The site on the transcriptional repressor KstR2 from Pelotomaculum posed a problem of mixed chemistry. Its helices displayed a run of acidic side chains alongside aliphatic and aromatic ones, with lysines, amides and an arginine among them. A binder had to cover the nonpolar surfaces without stripping water from charged groups and leaving them unpartnered.

The target sequence: MPLDTEKNMNQSTLSLNKRDEIIRVAAKLFRSLGYIETSMKDIADRVNILKGSLYYHFSSKEELLNEVVNEGIDRLLVLAQQVYKQYEQSPRERLKHLVEIHILHLTRNNENLVIATNQIDKLSLEHRENYIYKRNLYEKLLRETLEEGIRVDEFSPVDIKLTVFAILGTCNWIIQWYKYDGPYSAEHIADYFSNLICDRMLANKR

The starting nanobody: DVQLVESGGGLVQPGGSLRLSCAASESIFIFSLMAWYRQGPGEQRELVAVIDVAGGTSYADSVKGRFTISRDNAKNMVYLLMSNLRPEDTAVYYCNRFGRNPWGQGTQVTVSS

Here is the predicted structure of the unmutated complex.
């Protein structure tokens, strides 16, 4: 059952092939310098290859932006689908774990989400539509979990769409304040937020 | 090294059927959105069908009711069953991770009257 992305994220020898290294470096540079301000030469220099070699892998800066934003959402979708399958029978447990993987993903991969949020309008129309399609799929998993939880009396009745937005807004804000070496571990934040959402905000009182 | 291999194309009469196959490496395939695209002569590559990890599907209007995308996660395979083929379905067909690199070589489908 191991994920393809886990192998790419977690293997220790030459754990990243050159393409994956370029995407990772591009994400860091887009985040730190800005998308418009980062050149293909800047990226090639950072990965220590010729600019022509970079163009062999990616035909444009926009195509590289597309890979950066998709790396983030695709990884999140993979994790979310695993949670969905593992907790198919319990909407409450499923939502807890969806919140947990969302937060853990953000603390480990925040560049991709920040770039997607701020630079979606720089994607070609087709690439933007593809990203939005994936974002809508992720939101649908949350929406369906809430709907099922209400149907089986695990959650109180709520406005589904607004509640999904509240969950995402609450979780995504950690990008603004979370520090790796700060006082809160990613695991503690994930546990706290999942319990807050599932056991306090959504708990079925009746 | 190529990580996506399309096969099953060929020459077929109008109204005929073909099943395309796509072998993907585990590193690309597992838990990914997968899609079939096609590119006719001198045309832009267009999205034909999508299948998500949960088995949800969507199709271009031009192929709805005629094409069926499916996946076999145990084998890392994606399929496109094409029925009632028309000359305008002639194209190179590509299996892909929903618009991401890498792309395979594709498999040619030719529908000739």
């Amino acid at each position: 059952m191991p994920l393809d992305t886990e192998k790419n994220m977690n293997q220790s020898t030459l754990s990243l092939n050159k393409r994956d290294e370029i995407i990772r470096v591009a994400a860091k540079l887009f985040r730190s310098l800005g998308y418009i301000e980062t050149s293909m030469k800047d990226i090639a220099d950072r990965v220590n290859i010729l600019k022509g070699s970079l163009y062999y892998h990616f035909s444009s800066k926009e195509e590289l932006l597309n890979e950066v934003v998709n790396e983030g959402i695709d990884r999140l979708l993979v994790l979310a689908q695993q949670v969905y399958k593992q907790y198919e029978q319990s909407p409450r447990e499923r939502l807890k774990h969806l919140v947990e993987i969302h937060i853990l993903h953000l603390t480990r991969n925040n560049e991709n989400l920040v770039i997607a949020t701020n630079q979606i309008d720089k994607l070609s129309l087709e690439h933007r539509e593809n990203y939005i399609y994936k974002r809508n799929l992720y939101e649908k998993l949350l929406r369906e979990t809430l709907e099922e939880g209400i149907r089986v009396d695990e959650f109180s009745p709520v406005d589904i769409k607004l509640t999904v937005f509240a969950i995402l807004g609450t979780c995504n804000w950690i990008i603004q304040w979370y520090k790796y070496d700060g006082p809160y571990s990613a695991e503690h934040i994930a546990d706290y937020f999942s319990n807050l959402i599932c056991d306090r905000m959504l708990a079925n009182k009746r | 090294d190529v990580q996506l291999v399309e096969s099953g194309g060929g020459l077929v009469q109008p109204g005929g059927s073909l099943r395309l196959s796509c072998a993907a490496s585990e590193s690309i395939f597992i838990f990914s959105l997968m899609a079939w695209y096609r590119q006719g002569p001198g045309e832009q590559r267009e999205l034909v069908a999508v299948i998500d990890v949960a088995g949800g599907t969507s199709y271009a209007d031009s192929v709805k009711g005629r094409f069926t995308i499916s996946r076999d996660n145990a084998k890392n395979m994606v399929y496109l069953l094409m029925s009632n083929l028309r000359p305008e379905d002639t194209a190179v067909y590509y299996c892909n991770r929903f618009g991401r690199n890498p792309w395979g070589q594709g498999t040619q489908v030719t529908v000739s009257s």

All structures and effects on binding described here came from computation, not measurement. Residues are numbered sequentially along each chain, not by an antibody scheme. Each round was built on the template, meaning the best design so far, and compared with it.

## Round 1: Val53Ser and Phe98Glu

Val53Ser in CDR2 and Phe98Glu in CDR3 together gave a large predicted loss. The binder's Val53 had rested against the target's Gln81, and Phe98 against Asn130, Tyr133 and Lys134. The variant could not be placed reliably, so its contacts were unknown. Making both nonpolar side chains polar plausibly removed needed packing, and the starting design remained the template.

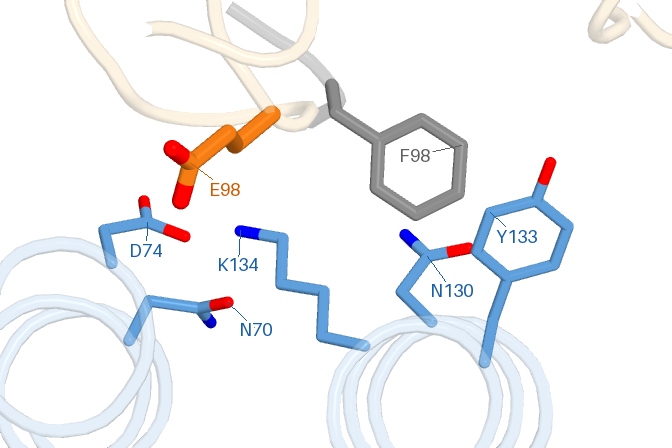
Phe98Glu is overlaid on the earlier design's pose, with the old side chain gray, the new one orange, and target residues including Asn130, Tyr133 and Lys134 blue. The close-ups each come from a single predicted structure, whose polar contacts are dashed; the text goes by what most predictions agree on, which may be fewer bonds.

## Round 2: Val53Leu

Val53Leu was predicted to boost binding greatly. Leucine kept the contact with the target's Gln81 and also reached Val78, while the binder's Gly99 gained a backbone hydrogen bond to Asn66. The extra carbon probably let the side chain bury nonpolar surface beyond valine's reach. This design became the template.

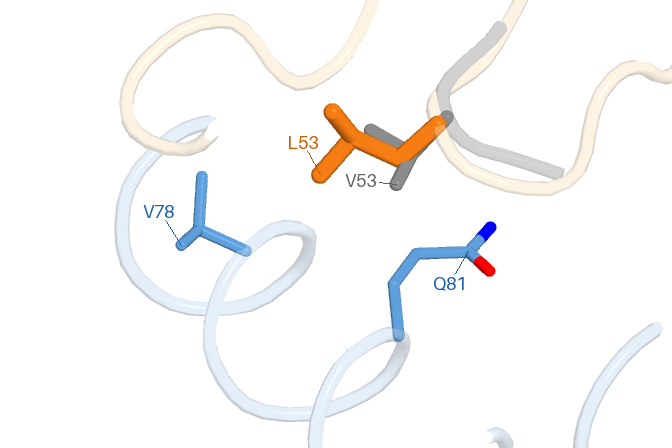
Val53Leu is shown with target residues Val78 and Gln81.

## Round 3: Phe29Met and Ser32His

The CDR1 pair Phe29Met and Ser32His underperformed badly in silico. Ser32 had hydrogen-bonded to the target's Asp74 and touched Leu77; histidine lay against Leu77 and Gln81 but lost the bond. Phe29 had only grazed Val78 and Gln82, and methionine found no lasting partner. The missing hydrogen bond was a plausible cause, and a new salt bridge from the binder's Asp1 to Arg19 did not compensate.

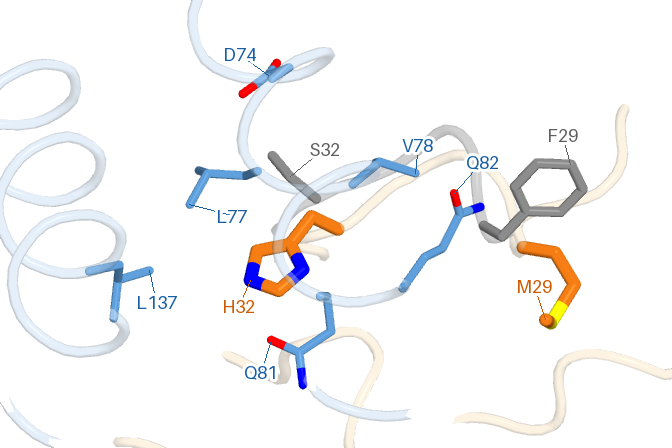
Ser32His and Phe29Met appear with target residues including Asp74, Leu77, Val78 and Gln81.

## Round 4: Leu53Asn and Arg100Lys

Combining Leu53Asn with Arg100Lys was predicted to impair binding severely. In the template, Leu53 covered the target's Val78 and Gln81, while Arg100 in CDR3 formed salt bridges with Glu67, Glu71 and Asp74. No trustworthy pose emerged for the variant. Either replacement could have hurt, since asparagine is polar and lysine spans several carboxylates less readily than arginine.

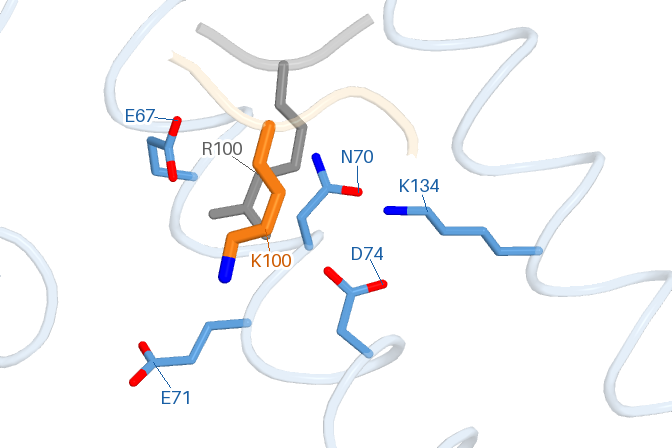
Arg100Lys is shown among target residues including Glu67, Asn70, Glu71 and Asp74.

## Round 5: Ala54Leu and Asn101Ser

Ala54Leu and Asn101Ser brought a predicted gain. In CDR2, alanine had merely brushed the target's Gln81, whereas leucine settled against Gln81, Tyr84 and Lys85. In CDR3, serine kept asparagine's backbone hydrogen bonds to Arg19 and Glu67 and its side-chain bond to Glu63, then added side-chain bonds to Arg19 and Glu67. Broader packing, richer hydrogen bonding or both could have been responsible, and both replacements entered the template.

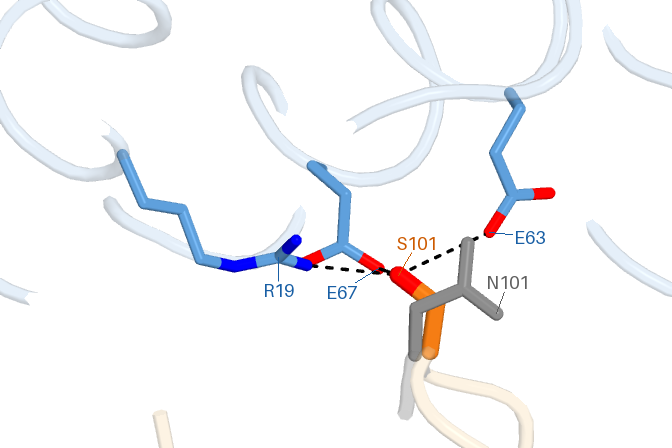
Asn101Ser is drawn with the target's Arg19, Glu63 and Glu67.

## Round 6: Phe29Tyr and Leu53Glu

A large predicted loss followed Phe29Tyr and Leu53Glu. Binder position 29 stayed peripheral, but Glu53 traded packing against the target's Val78 and Gln81 for a salt bridge with Lys85. Elsewhere in the binder, Ser32 left Leu77 and Asp1 met Arg19. The ion pair was probably a poor exchange for buried nonpolar surface.

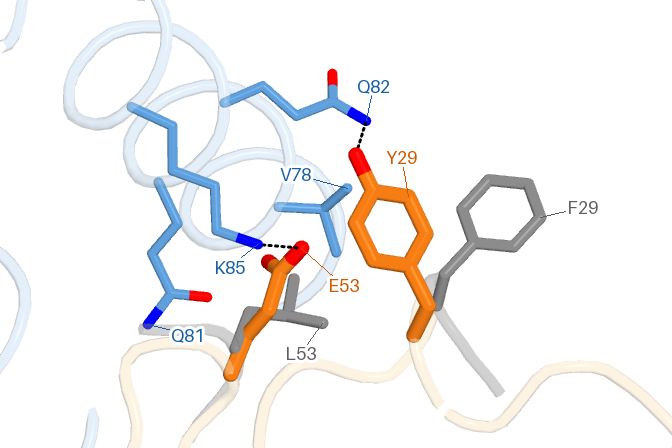
Leu53Glu and Phe29Tyr appear with the target's Val78, Gln81, Gln82 and Lys85.

## Round 7: Leu53Phe and Arg100Lys

Leu53Phe with Arg100Lys was predicted to diminish binding sharply. The pose shifted, and phenylalanine met the target's Gln81, Tyr84 and Leu141 but not Val78. Of arginine's salt bridges, lysine kept only the one to Asp74. The binder's Phe29 and Val50 picked up contacts, while Ser32, Leu54 and Ser101 gave some up. Ring bulk, weaker charge pairing or both may have displaced the binder.

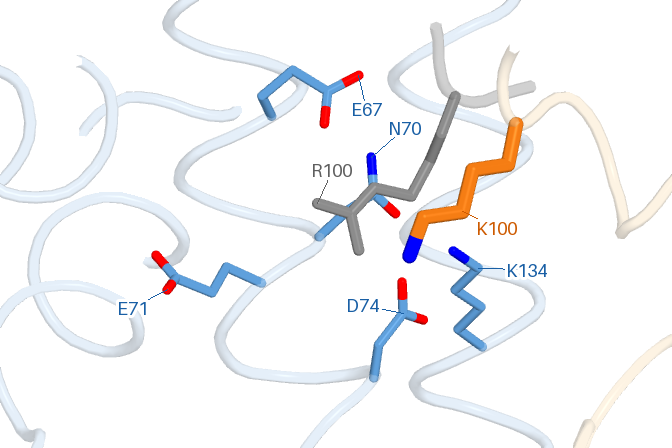
Arg100Lys is drawn with target residues including Glu67, Glu71 and Asp74.

## Round 8: Leu53Val

The reversion Leu53Val underperformed in silico. Valine still touched the target's Gln81 but fell short of Val78, and the neighboring Leu54 lost its own contact with Gln81. As in round 2, leucine's added reach seemed to matter.

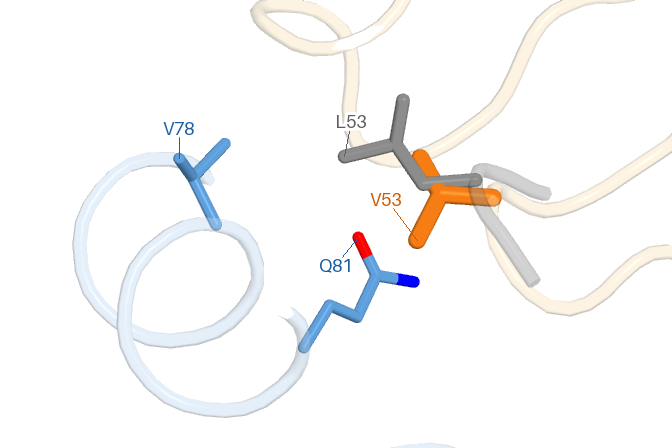
Leu53Val is shown beside the target's Val78 and Gln81.

## Round 9: Leu53Tyr and Phe98Gln

Leu53Tyr and Phe98Gln produced a steep predicted loss. Leu53 had packed against the target's Val78 and Gln81, and Phe98 around Tyr133, but the variant's placement was too uncertain to show what replaced those contacts. Excess bulk at 53 and loss of the ring at 98 were both possible causes.

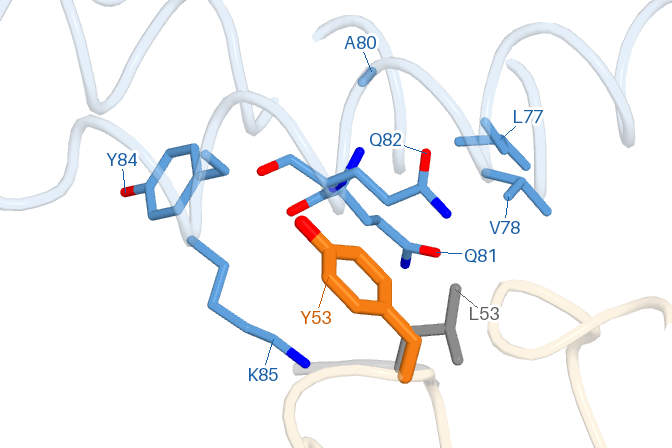
Leu53Tyr is overlaid on the earlier design's pose, with target residues including Val78, Gln81 and Tyr84.

## Round 10: Ile30Lys

Ile30Lys left predicted binding essentially unchanged and was not kept. Both side chains at this CDR1 position only skimmed the target's Val78. The binder's Ser32 lost its hydrogen bond to Asp74 at no evident cost, which cautioned against blaming that bond alone for round 3.

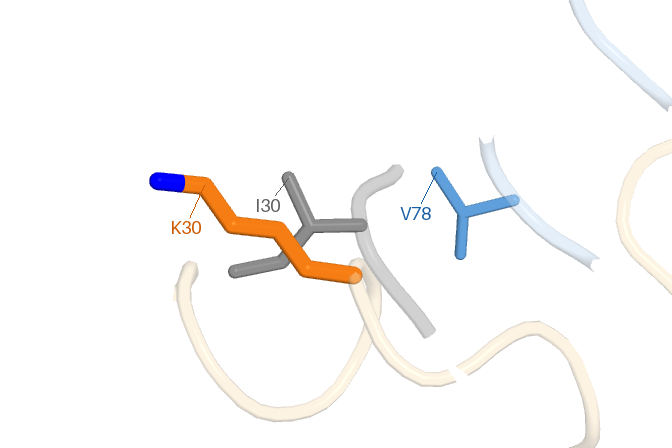
Ile30Lys appears with the target's Val78.

## Round 11: Phe98Tyr and Ser101Tyr

Together, Phe98Tyr and Ser101Tyr were predicted to impair binding. Tyr98 preserved the packing against the target's Asn130, Tyr133 and Lys134. Tyr101 retained the backbone hydrogen bonds but lost serine's side-chain bonds to Arg19, Glu63 and Glu67, and the binder's Leu53 slipped off Val78. The contacts pointed toward position 101, though neither replacement was tested alone.

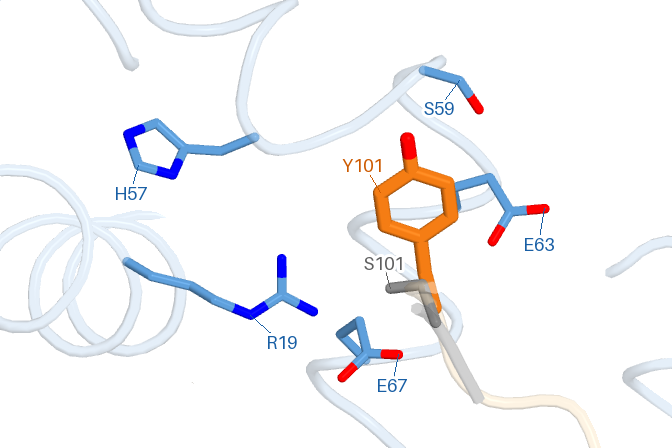
Ser101Tyr is shown with target residues including Arg19, Glu63 and Glu67.

## Round 12: Leu54Tyr and Arg97His

The variant carrying Leu54Tyr and Arg97His underperformed in silico. Tyr54 touched the target's Gln81 and Lys85 but not Tyr84, while CDR3 position 97 remained at the fringe of Asp74. The binder's Leu53 also lost Val78, and Ser101 its backbone bond to Arg19. The ring may have fitted less well than leucine, although removing a positive charge near an acidic surface could also have contributed.

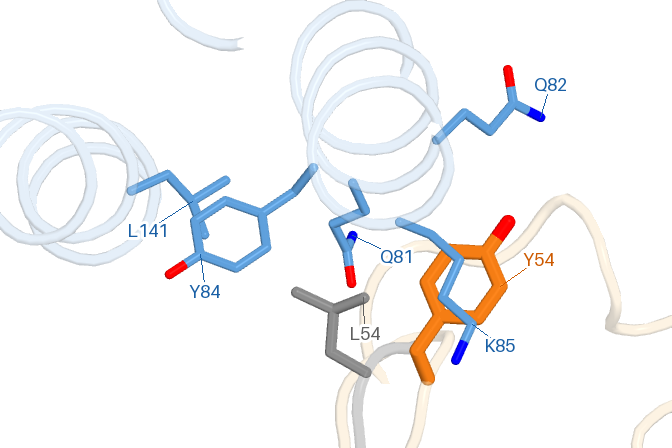
Leu54Tyr is drawn with target residues including Gln81, Tyr84 and Lys85.

## Round 13: Ser58Lys

Ser58Lys was predicted to be about neutral, and the template stood. Lysine at this CDR2 position lay against the target's Tyr133, which serine had scarcely reached, but the added contact brought no clear benefit.

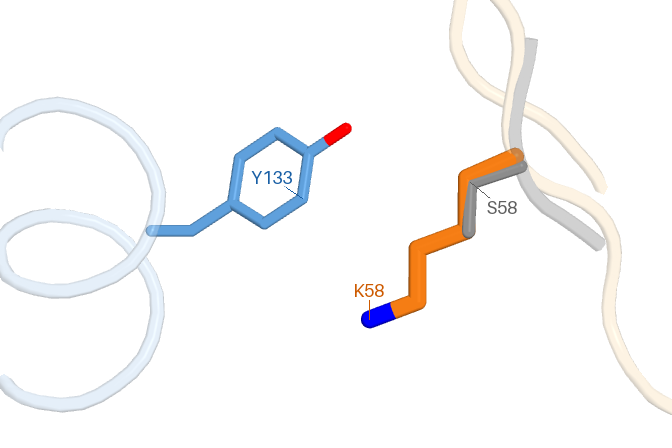
Ser58Lys is shown beside the target's Tyr133.

## Round 14: Ser32Trp

Ser32Trp was predicted to diminish binding. Serine's hydrogen bond to the target's Asp74 and its contact with Leu77 disappeared, and tryptophan formed nothing stable in their place. The binder's Leu53 also parted from Val78, suggesting that the indole was too large to fit without disturbing nearby packing.

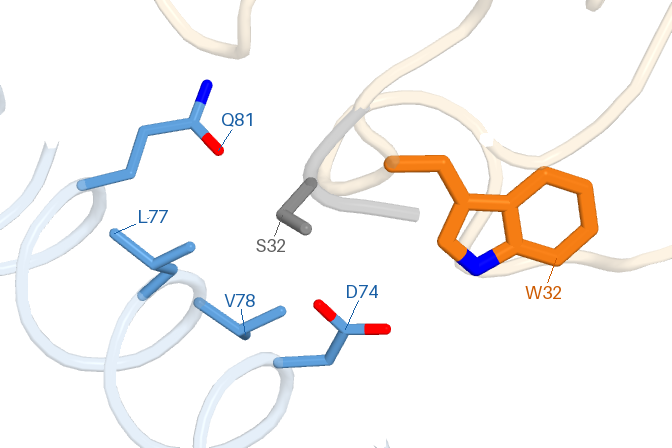
Ser32Trp appears with the target's Asp74, Leu77, Val78 and Gln81.

## Round 15: Leu54Asp

Leu54Asp resulted in a predicted loss. Aspartate lost the target's Tyr84 and made only glancing contact with Gln81 and Lys85, forming no salt bridge. The binder's Phe31 gained Val78, but Ser32 let go of Asp74 and Leu77. A short, charged side chain apparently could not replace leucine's packing.

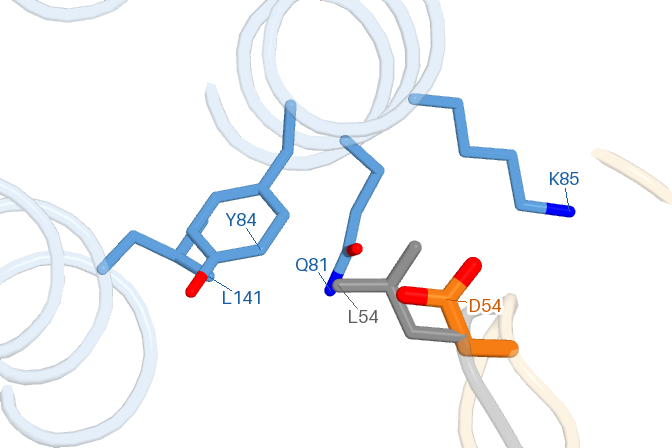
Leu54Asp is shown with the target's Gln81, Tyr84, Lys85 and Leu141.

## Round 16: Ser58Val

Ser58Val made no appreciable difference in silico and was not adopted. Like serine, valine hardly reached the target's Tyr133, consistent with a tolerant position at the rim.

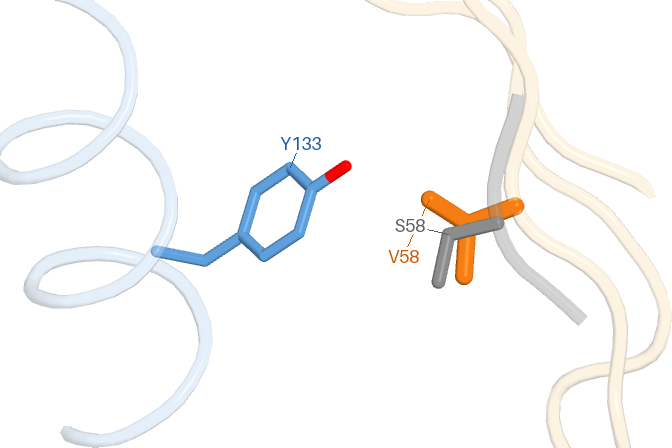
Ser58Val is drawn next to the target's Tyr133.

## What the predictions favored

The best design was the round 5 template, which carried Val53Leu, Ala54Leu and Asn101Ser. It far outperformed the starting nanobody in silico, and its interface was modelled with confidence.

Its sequence: DVQLVESGGGLVQPGGSLRLSCAASESIFIFSLMAWYRQGPGEQRELVAVIDLLGGTSYADSVKGRFTISRDNAKNMVYLLMSNLRPEDTAVYYCNRFGRSPWGQGTQVTVSS

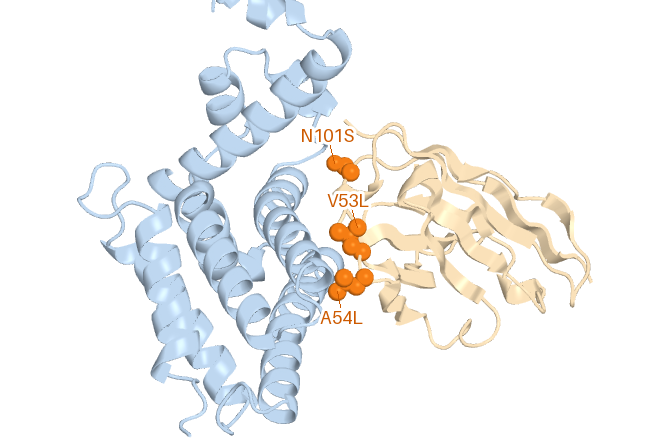
The whole final complex shows the target in pale blue and the binder in pale orange, with side chains that differ from the start as orange spheres.

The predictions favored leucines in CDR2, with Leu53 reaching the target's Val78 and Gln81, and Leu54 covering Gln81, Tyr84 and Lys85. The evidence was firmest at 53, where single replacements in both directions agreed. The binder's Leu33, never varied, and Phe98, never varied alone, supplied nonpolar packing around the target's Tyr133 and Lys134.

On the acidic stretch, the favored design used Arg100 to bridge the target's Glu67, Glu71 and Asp74, supported by small hydroxyl side chains: Ser101 for Arg19, Glu63 and Glu67, and Ser32 for Asp74. Binder positions 30 and 58 tolerated the replacements tried without predicted benefit.

Single replacements argued against shortening Leu53, placing an acid at 54 or putting a bulky ring at 32. Paired replacements warned, less specifically, against polar or aromatic residues at 53, tyrosine at 54 or 101, losing the ring at 98, and lysine at 100. Overall, the predictions favored medium-sized aliphatic side chains for the target's Val78 to Lys85 stretch, and arginine with compact hydrogen-bonding residues for its carboxylates.